Engineer: What surface of the target does the binder cover?

Analyst: A helical stretch toward the C-terminal end of the regulatory protein Mnt, from Enterobacterales, where hydrophobic side chains lie among charged and polar ones. Every structure and binding change here is a computational prediction, not an observation.

Engineer: The target sequence is: MTKRDPQINVRLPQELKEKLHQLAEKNKRSANAEVIAAIELAIHLDGQVTQDAEGKIEIRLSKEESKILEKQIETLKQIKAAEEKIDQLFTALNQAKKA

The starting minibinder, 73 residues with two helices, is: SKEIEKLLEEMYELEDEIIALYAKAFQNAVEMMRAQGMDSEEAIKEARELYTEALKKSLEYEQYVGDKIKEAL

Modelled complex:
């Protein structure tokens, strides 16, 4: 048995509530799951987001953060390539079996 | 069967590479969180979930390969 997650109550303007439900439906998950994902993203981006004088939002990464992001992008590309290679090998294995 | 043995060997080697790549993705995520000053329980949980997912992927690939070999034989 696990404990229930803690709960908070929030009031949302009607327009924002409607947009939240539309986004949750688009993403094929509950409104609660959508809120959780949005909070996780906001916490992840905290301190990285600025607004210029025109209200445009910018994300800033330090030199160190940029290097780490480059490593992560490369790692994810390698994972994708390796997964595609496994699918190719499985196809070859099936063809060799039939031969 | 030498061709099948060679393909199986390549698949096992690639599976090991994928496990190592997921572990590297986990390490990169931890490094990013530390660079951002994140040490909250939620950040640590997220990093742990990535590592757990890498282990699950490894087990799923082992089962997947084993099942497909049985089907091919």
């Amino acid at each position: 048995m696990t404990k229930r997650d803690p709960q908070i109550n929030v009031r949302l303007p009607q327009e924002l509530k409607e947009k939240l439900h539309q986004l949750a439906e688009k993403n094929k998950r509950s409104a609660n799951a959508e809120v959780i994902a949005a909070i996780e993203l906001a916490i992840h981006l905290d301190g990285q987001v600025t607004q210029d004088a025109e209200g445009k939002i910018e994300i800033r990464l330090s030199k160190e953060e940029s290097k780490i992001l480059e490593k992560q992008i490369e790692t994810l590309k390698q994972i994708k390539a390796a997964e595609e290679k496994i699918d190719q090998l499985f196809t070859a294995l099936n063809q060799a079996k039939k031969a | 069967s030498k061709e099948i043995e060679k393909l199986l060997e390549e698949m096992y080697e690639l599976e090991d590479e994928i496990i190592a790549l997921y572990a590297k993705a986990f390490q990169n995520a931890v490094e990013m969180m530390r660079a951002q000053g994140m040490d909250s329980e939620e950040a640590i949980k997220e990093a742990r979930e990535l590592y757990t997912e890498a282990l699950k992927k490894s087990l799923e690939y082992e089962q997947y390969v084993g099942d497909k070999i049985k089907e091919a034989l």

Would changing binder lysine 6 to arginine and lysine 24 to glutamine make it better?

Analyst: Probably not; it looks unchanged. Both replacements are in the first helix. Neither this design nor the start has a reliable placement on Mnt, so contacts cannot be compared. The start remains our reference, the best design so far.

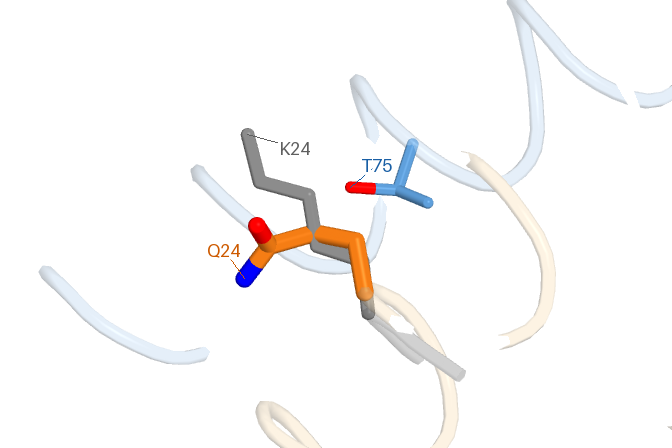
Lysine 24 to glutamine near target Thr75, with the old side chain gray, the new one orange and target residues blue. Here and below, any dashes link polar atoms that lie close in one sampled model; a bond that most other predictions lack is treated as absent in the text.

Engineer: Predict the consequence of leucine 8 to tyrosine and glutamine 36 to glutamate for target engagement.

Analyst: Probably weaker engagement. The first helix gains an aromatic ring and a negative charge, but the placement stays uncertain and no contact explains the decline.

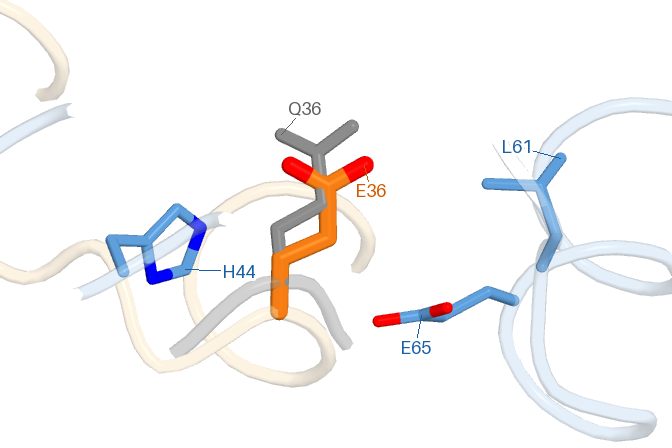
Glutamine 36 to glutamate near target His44, Leu61 and Glu65, with the old binder laid onto the new pose.

Engineer: Does the design with glutamine 27 to serine and threonine 52 to alanine hold on more tightly?

Analyst: Seemingly not; its predicted grip stays similar. Shortening one side chain in each helix leaves the binding position unresolved.

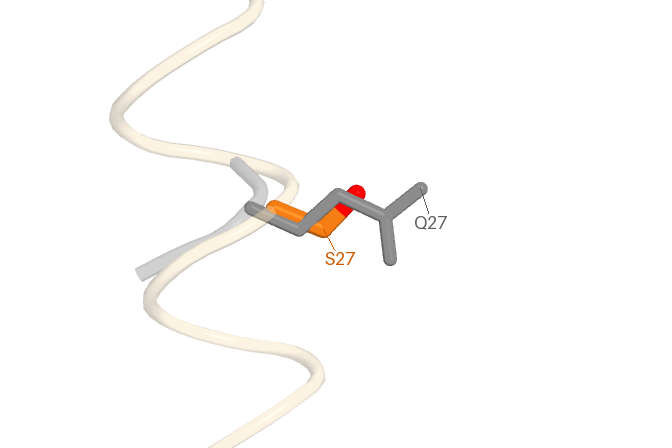
Glutamine 27 to serine, with no target residue close enough to draw.

Engineer: Could leucine 14 to methionine, with leucine 73 to phenylalanine, give a tighter hold?

Analyst: No, the computed hold stays similar. These hydrophobic swaps, in the first helix and at the chain's end, still yield no dependable complex.

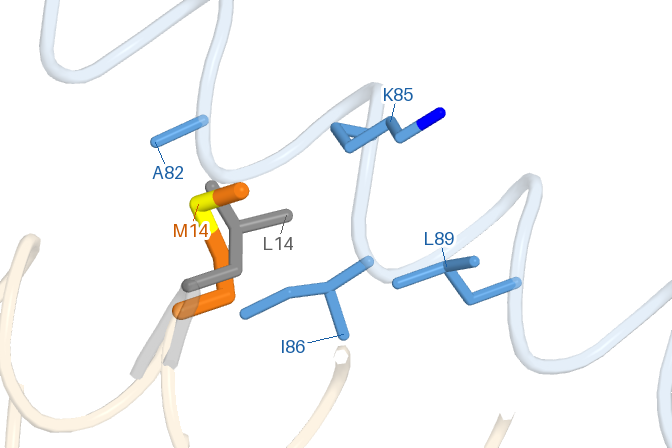
Leucine 14 to methionine near target Ala82, Lys85, Ile86 and Leu89.

Engineer: Would tyrosine 61 to arginine make the binder better?

Analyst: Probably yes, by a large margin, and it becomes the reference. The binder now has a well-defined predicted position. From the second helix, Arg61 forms a salt bridge with target Glu83 and rests against target Phe90. Arginine suits such a mixed patch, having a charged tip on a hydrocarbon stem, though removing the rigid tyrosine ring may matter as much.

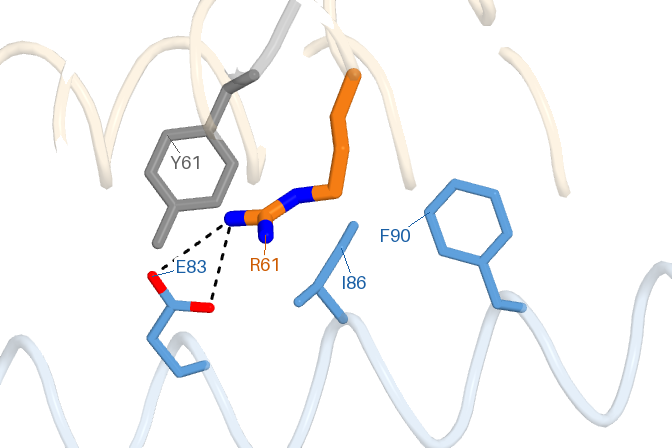
Tyrosine 61 to arginine near target Glu83, Ile86 and Phe90.

Engineer: What does leucine 21 to tyrosine do to engagement?

Analyst: It probably weakens it. Either residue lies against target Gln78 and Ile79 from the first helix. However, binder Glu10 loses its salt bridge to target Lys85, and binder Tyr22 its hydrogen bond to target Glu83. The larger ring may push the helix out of position.

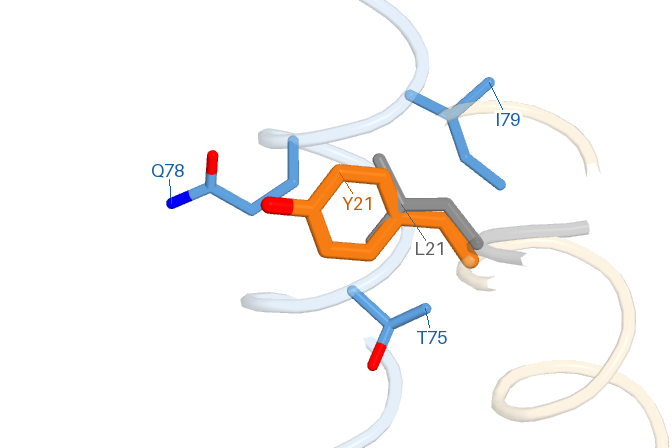
Leucine 21 to tyrosine near target Thr75, Gln78 and Ile79.

Engineer: Does the isoleucine 18 to lysine variant hold on more tightly?

Analyst: Seemingly not; its predicted grip loosens drastically. Ile18, in the first helix, fits against target Ala82, Glu83 and Ile86, whereas with lysine the binder has no reliable placement. Even with a glutamate nearby, burying a charge against those nonpolar side chains is likely too costly.

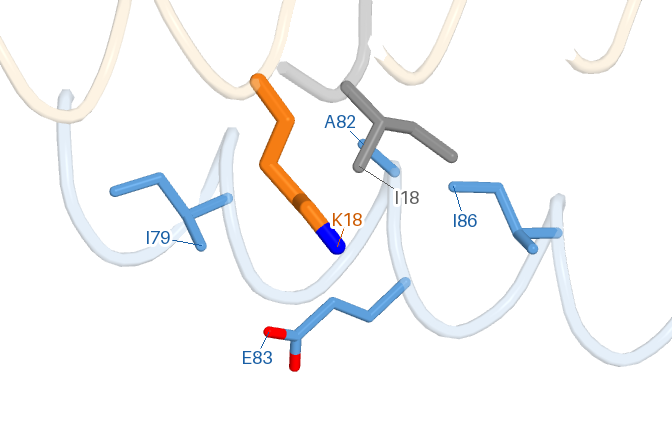
Isoleucine 18 to lysine near target Ile79, Ala82, Glu83 and Ile86.

Engineer: Could methionine 11 to tyrosine and glutamate 31 to threonine tighten the hold?

Analyst: No, the modelled hold is far looser. Both are first-helix positions. Met11 nestles among target Ile86, Leu89, Phe90 and Leu93, while Glu31 touches target Ile68 and pairs with target Lys71. After the replacements, the complex is no longer well defined. The ring may crowd the hydrophobic patch, but the two effects cannot be separated.

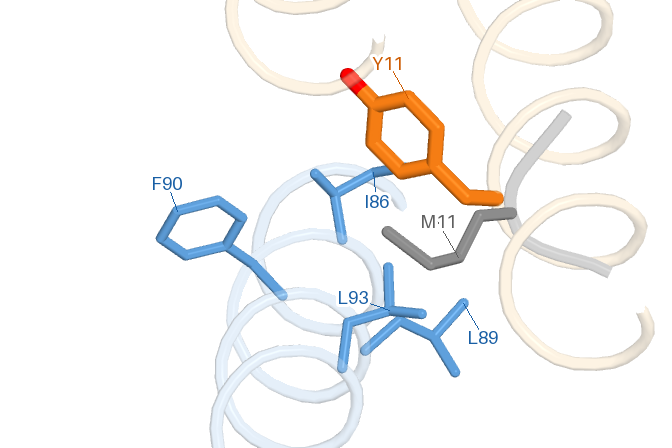
Methionine 11 to tyrosine near target Ile86, Leu89, Phe90 and Leu93.

Engineer: Would glutamate 3 to glycine and leucine 21 to alanine improve the binder?

Analyst: Probably not; it looks far worse. Position 3 loses its contact with target Ala96, and Ala21 reaches target Ile79 but no longer Gln78. Binder Arg61 also loses its salt bridge, although binder Lys68 escapes a like-charge encounter with target Lys97. Thinner packing could be responsible, as could glycine loosening the start of the helix.

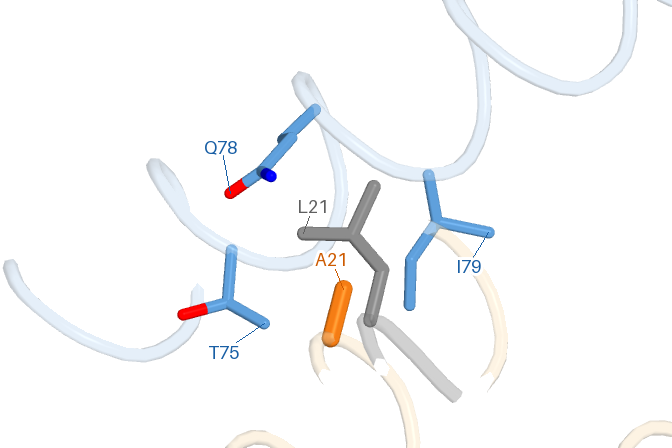
Leucine 21 to alanine near target Thr75, Gln78 and Ile79.

Engineer: Predict the effect of lysine 24 to glutamine together with alanine 35 to valine.

Analyst: Probably stronger engagement, and this becomes the reference. Position 24 contacts target Thr75 either way. Further along the first helix, Ala35 only grazes target Glu64, Glu65 and Ile68, while Val35 sits firmly against them. Binder Glu15 gains contact with target Ile86, and binder Arg61 gives up its bridge to target Glu83. Valine plausibly fills a gap, but it is not tested alone.

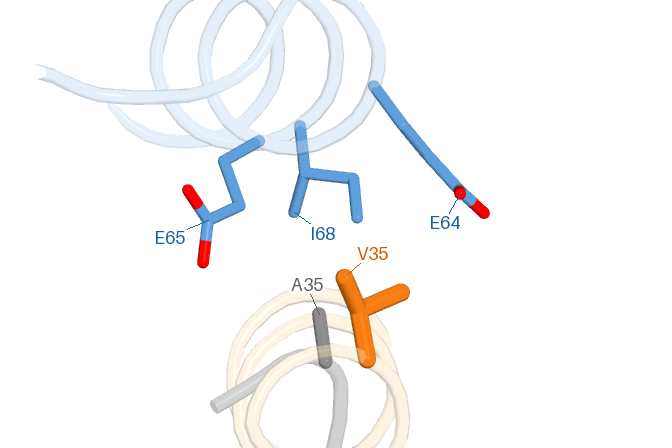
Alanine 35 to valine near target Glu64, Glu65 and Ile68.

Engineer: Does the glutamine 36 to arginine design grip more tightly?

Analyst: Seemingly not; the predicted grip stays similar. Gln36 just brushes target Glu65, while arginine lies against it and forms a salt bridge. At the edge of an interface, such a pair may barely repay the cost of displacing water. The reference keeps glutamine.

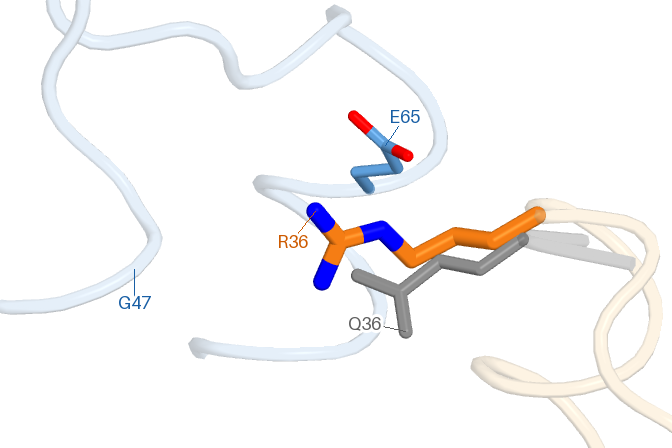
Glutamine 36 to arginine near target Gly47 and Glu65.

Engineer: Could methionine 11 to asparagine and glutamate 62 to glutamine give a tighter hold?

Analyst: Yes, a tighter hold is predicted, and both enter the reference. Of methionine's hydrophobic partners, Asn11 keeps only target Leu89. In the second helix, Glu62 has no lasting contact, but Gln62 settles against target Ile86. Binder Leu14 gains target Leu89, and binder Ser58 now hydrogen-bonds to target Glu83, while binder Leu8, Glu15 and Ile18 each lose a contact. Removing a negative charge near target Glu83 and Asp87 may let the second helix approach, or the smaller residue at 11 may make room.

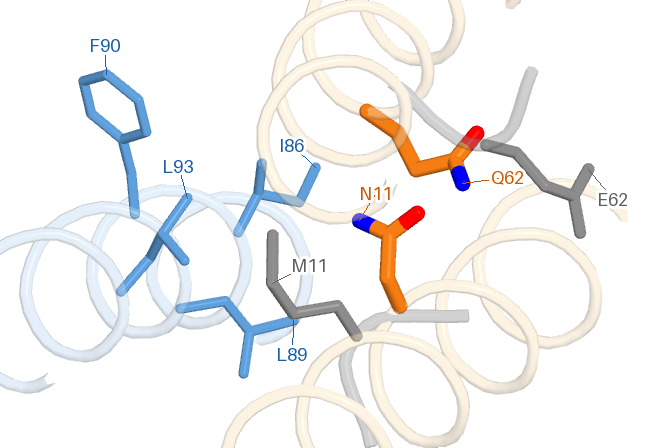
Methionine 11 to asparagine and glutamate 62 to glutamine near target Ile86, Leu89, Phe90 and Leu93.

Engineer: Would leucine 14 to methionine and arginine 61 to isoleucine make it better?

Analyst: Probably not; it looks unchanged. Met14 keeps target Ala82, Lys85 and Ile86 but loses Leu89, as does binder Asn11. In the reference, Arg61 now pairs with target Asp87, whereas isoleucine only skims target Ile86. That salt bridge appears dispensable here.

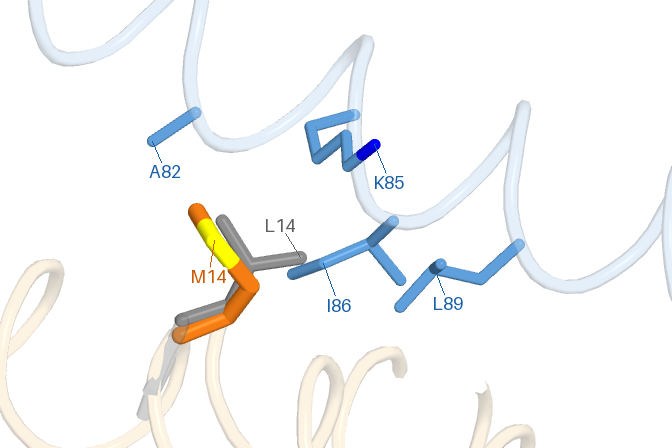
Leucine 14 to methionine near target Ala82, Lys85, Ile86 and Leu89.

Engineer: What happens to engagement with tyrosine 51 to valine and arginine 61 to alanine?

Analyst: Probably no change. The second helix loses the hydrogen bond from Tyr51 to target Gln72 and the bridge to target Asp87, while Ala61 touches target Ile86. New contacts may compensate: binder Glu17 pairs with target Lys85, and binder Val65 reaches target Leu89. Since isoleucine and alanine both seem tolerated at 61, the earlier gain may owe more to losing tyrosine than to adding charge.

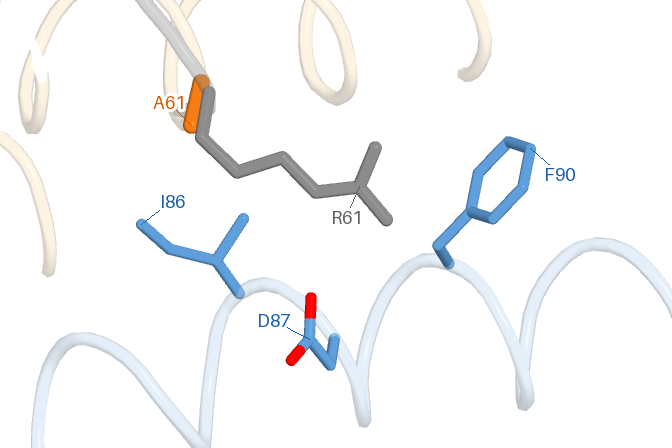
Arginine 61 to alanine near target Ile86, Asp87 and Phe90.

Engineer: Does the design with glutamine 62 to isoleucine and tyrosine 64 to serine hold on more tightly?

Analyst: Seemingly not; its computed grip is similar. Ile62 keeps target Ile86, but Ser64 loses the ring's contact with target Phe90. Binder Arg61 gains target Ile86 and a hydrogen bond to the backbone of target Glu83. Target Leu89 trades binder Glu10, Asn11 and Leu14 for binder Val65. Gains on the second helix may offset the losses.

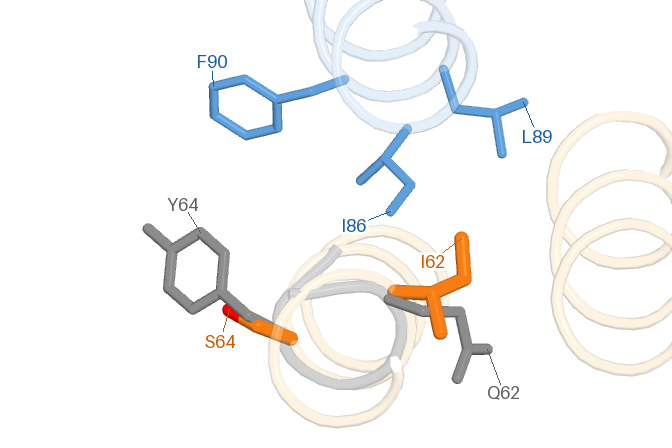
Glutamine 62 to isoleucine and tyrosine 64 to serine near target Ile86, Leu89 and Phe90.

Engineer: Could glutamate 31 to tyrosine and serine 58 to glycine tighten the hold?

Analyst: No, a looser hold is expected. Tyr31 keeps target Ile68 and hydrogen-bonds to target Glu64, but gives up the bridge to target Lys71. Gly58 cannot make serine's hydrogen bond to target Glu83, and glycine tends to destabilize helices. Either replacement could contribute.

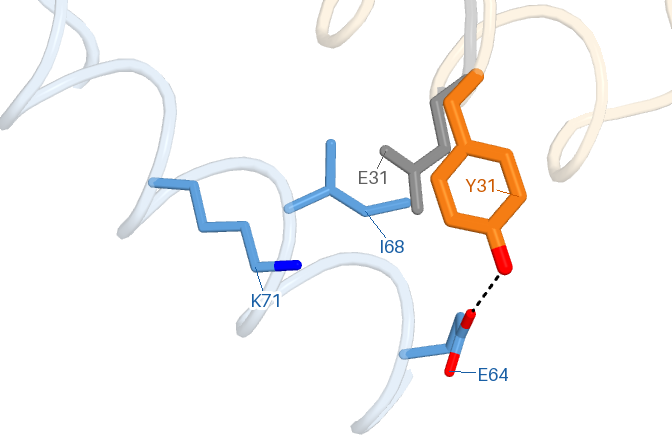
Glutamate 31 to tyrosine near target Glu64, Ile68 and Lys71.

Engineer: Would tyrosine 22 to isoleucine, with glutamine 62 to isoleucine, make the binder better?

Analyst: Probably not; it looks worse. Ile22 keeps target Ile79 but lacks the hydroxyl that bonds to target Glu83. Ile62 still touches target Ile86. Binder Ile4, Glu10 and Ser58 lose contacts, although binder Glu17 and Arg61 gain salt bridges. Because Ile62 seems tolerated in the earlier pairing, losing Tyr22 is the likelier cause.

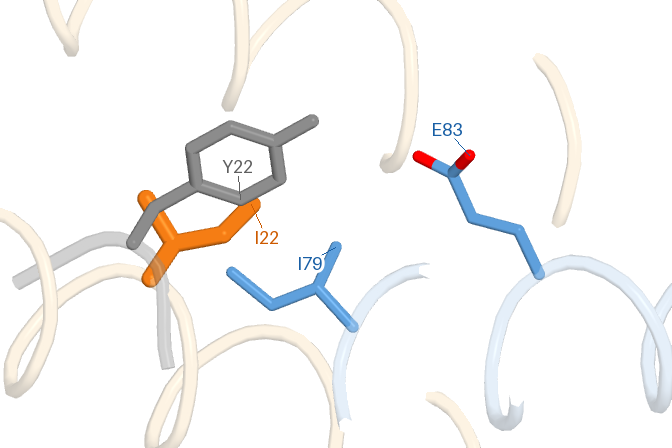
Tyrosine 22 to isoleucine near target Ile79 and Glu83.

Engineer: Predict the consequence of glutamine 24 to asparagine.

Analyst: Probably no change in engagement. Gln24 rests on target Thr75, while the shorter amide only grazes it and target Gln72. That packing appears to contribute little.

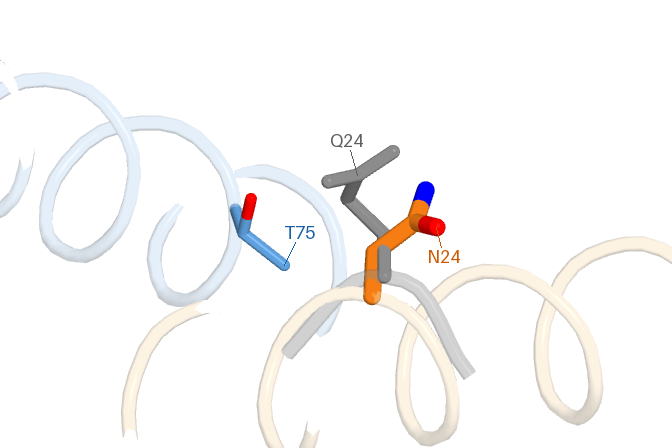
Glutamine 24 to asparagine near target Thr75.

Engineer: Does the glutamate 31 to aspartate variant hold on more tightly?

Analyst: Seemingly not; the predicted grip stays similar. Aspartate keeps target Ile68 but loses the salt bridge to target Lys71. So losing that bridge probably does not, by itself, explain the declines in the designs with threonine or tyrosine here.

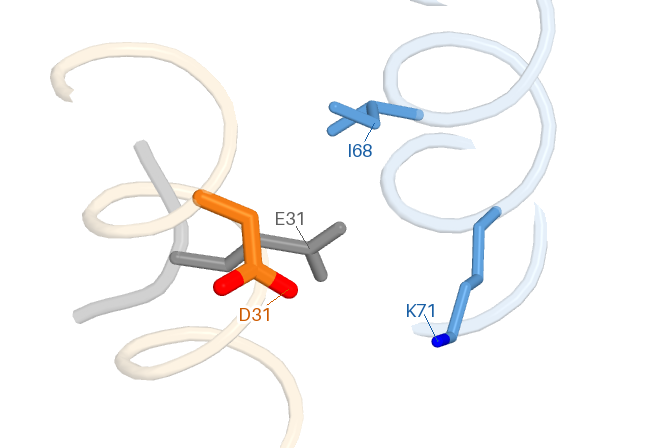
Glutamate 31 to aspartate near target Ile68 and Lys71.

Engineer: Which design is best overall?

Analyst: The one carrying tyrosine 61 to arginine, lysine 24 to glutamine, alanine 35 to valine, methionine 11 to asparagine and glutamate 62 to glutamine. It is predicted to bind far better than the start, with a well-defined interface.

Its sequence is: SKEIEKLLEENYELEDEIIALYAQAFQNAVEMMRVQGMDSEEAIKEARELYTEALKKSLERQQYVGDKIKEAL

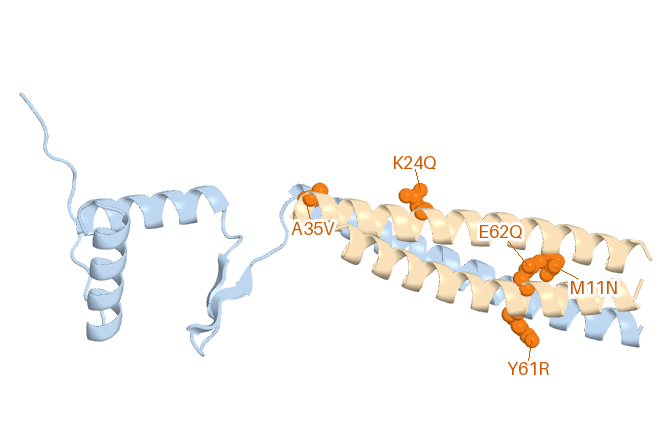
The whole final complex, with the target pale blue, the binder pale orange and side chains that differ from the start as orange spheres.

Engineer: What does this target want from a binder?

Analyst: The predictions favor a long first helix with medium-sized hydrophobic side chains at its center: binder Leu14, Ile18 and Leu21, covering target Ile79, Ala82, Ile86 and Leu89. Binder Ile4 and Leu7 cover target Leu93 at one end, and binder Met32 and Val35 cover target Ile68 at the other.

They also favor hydrogen-bond donors around target Glu83, supplied by binder Tyr22 and Ser58, and an uncharged residue at binder position 62 beside target Ile86. Binder Asn28 bonds to target Gln72 and Thr75, though its importance is untested. Individual salt bridges from binder positions 31, 36 and 61 appear to add little.

On the binder, the predictions argue against lysine at 18 and tyrosine at 21 or 61. Less certainly, because they come in pairs of replacements, they also disfavor tyrosine at 11, alanine at 21, isoleucine at 22 and glycine at 3 or 58.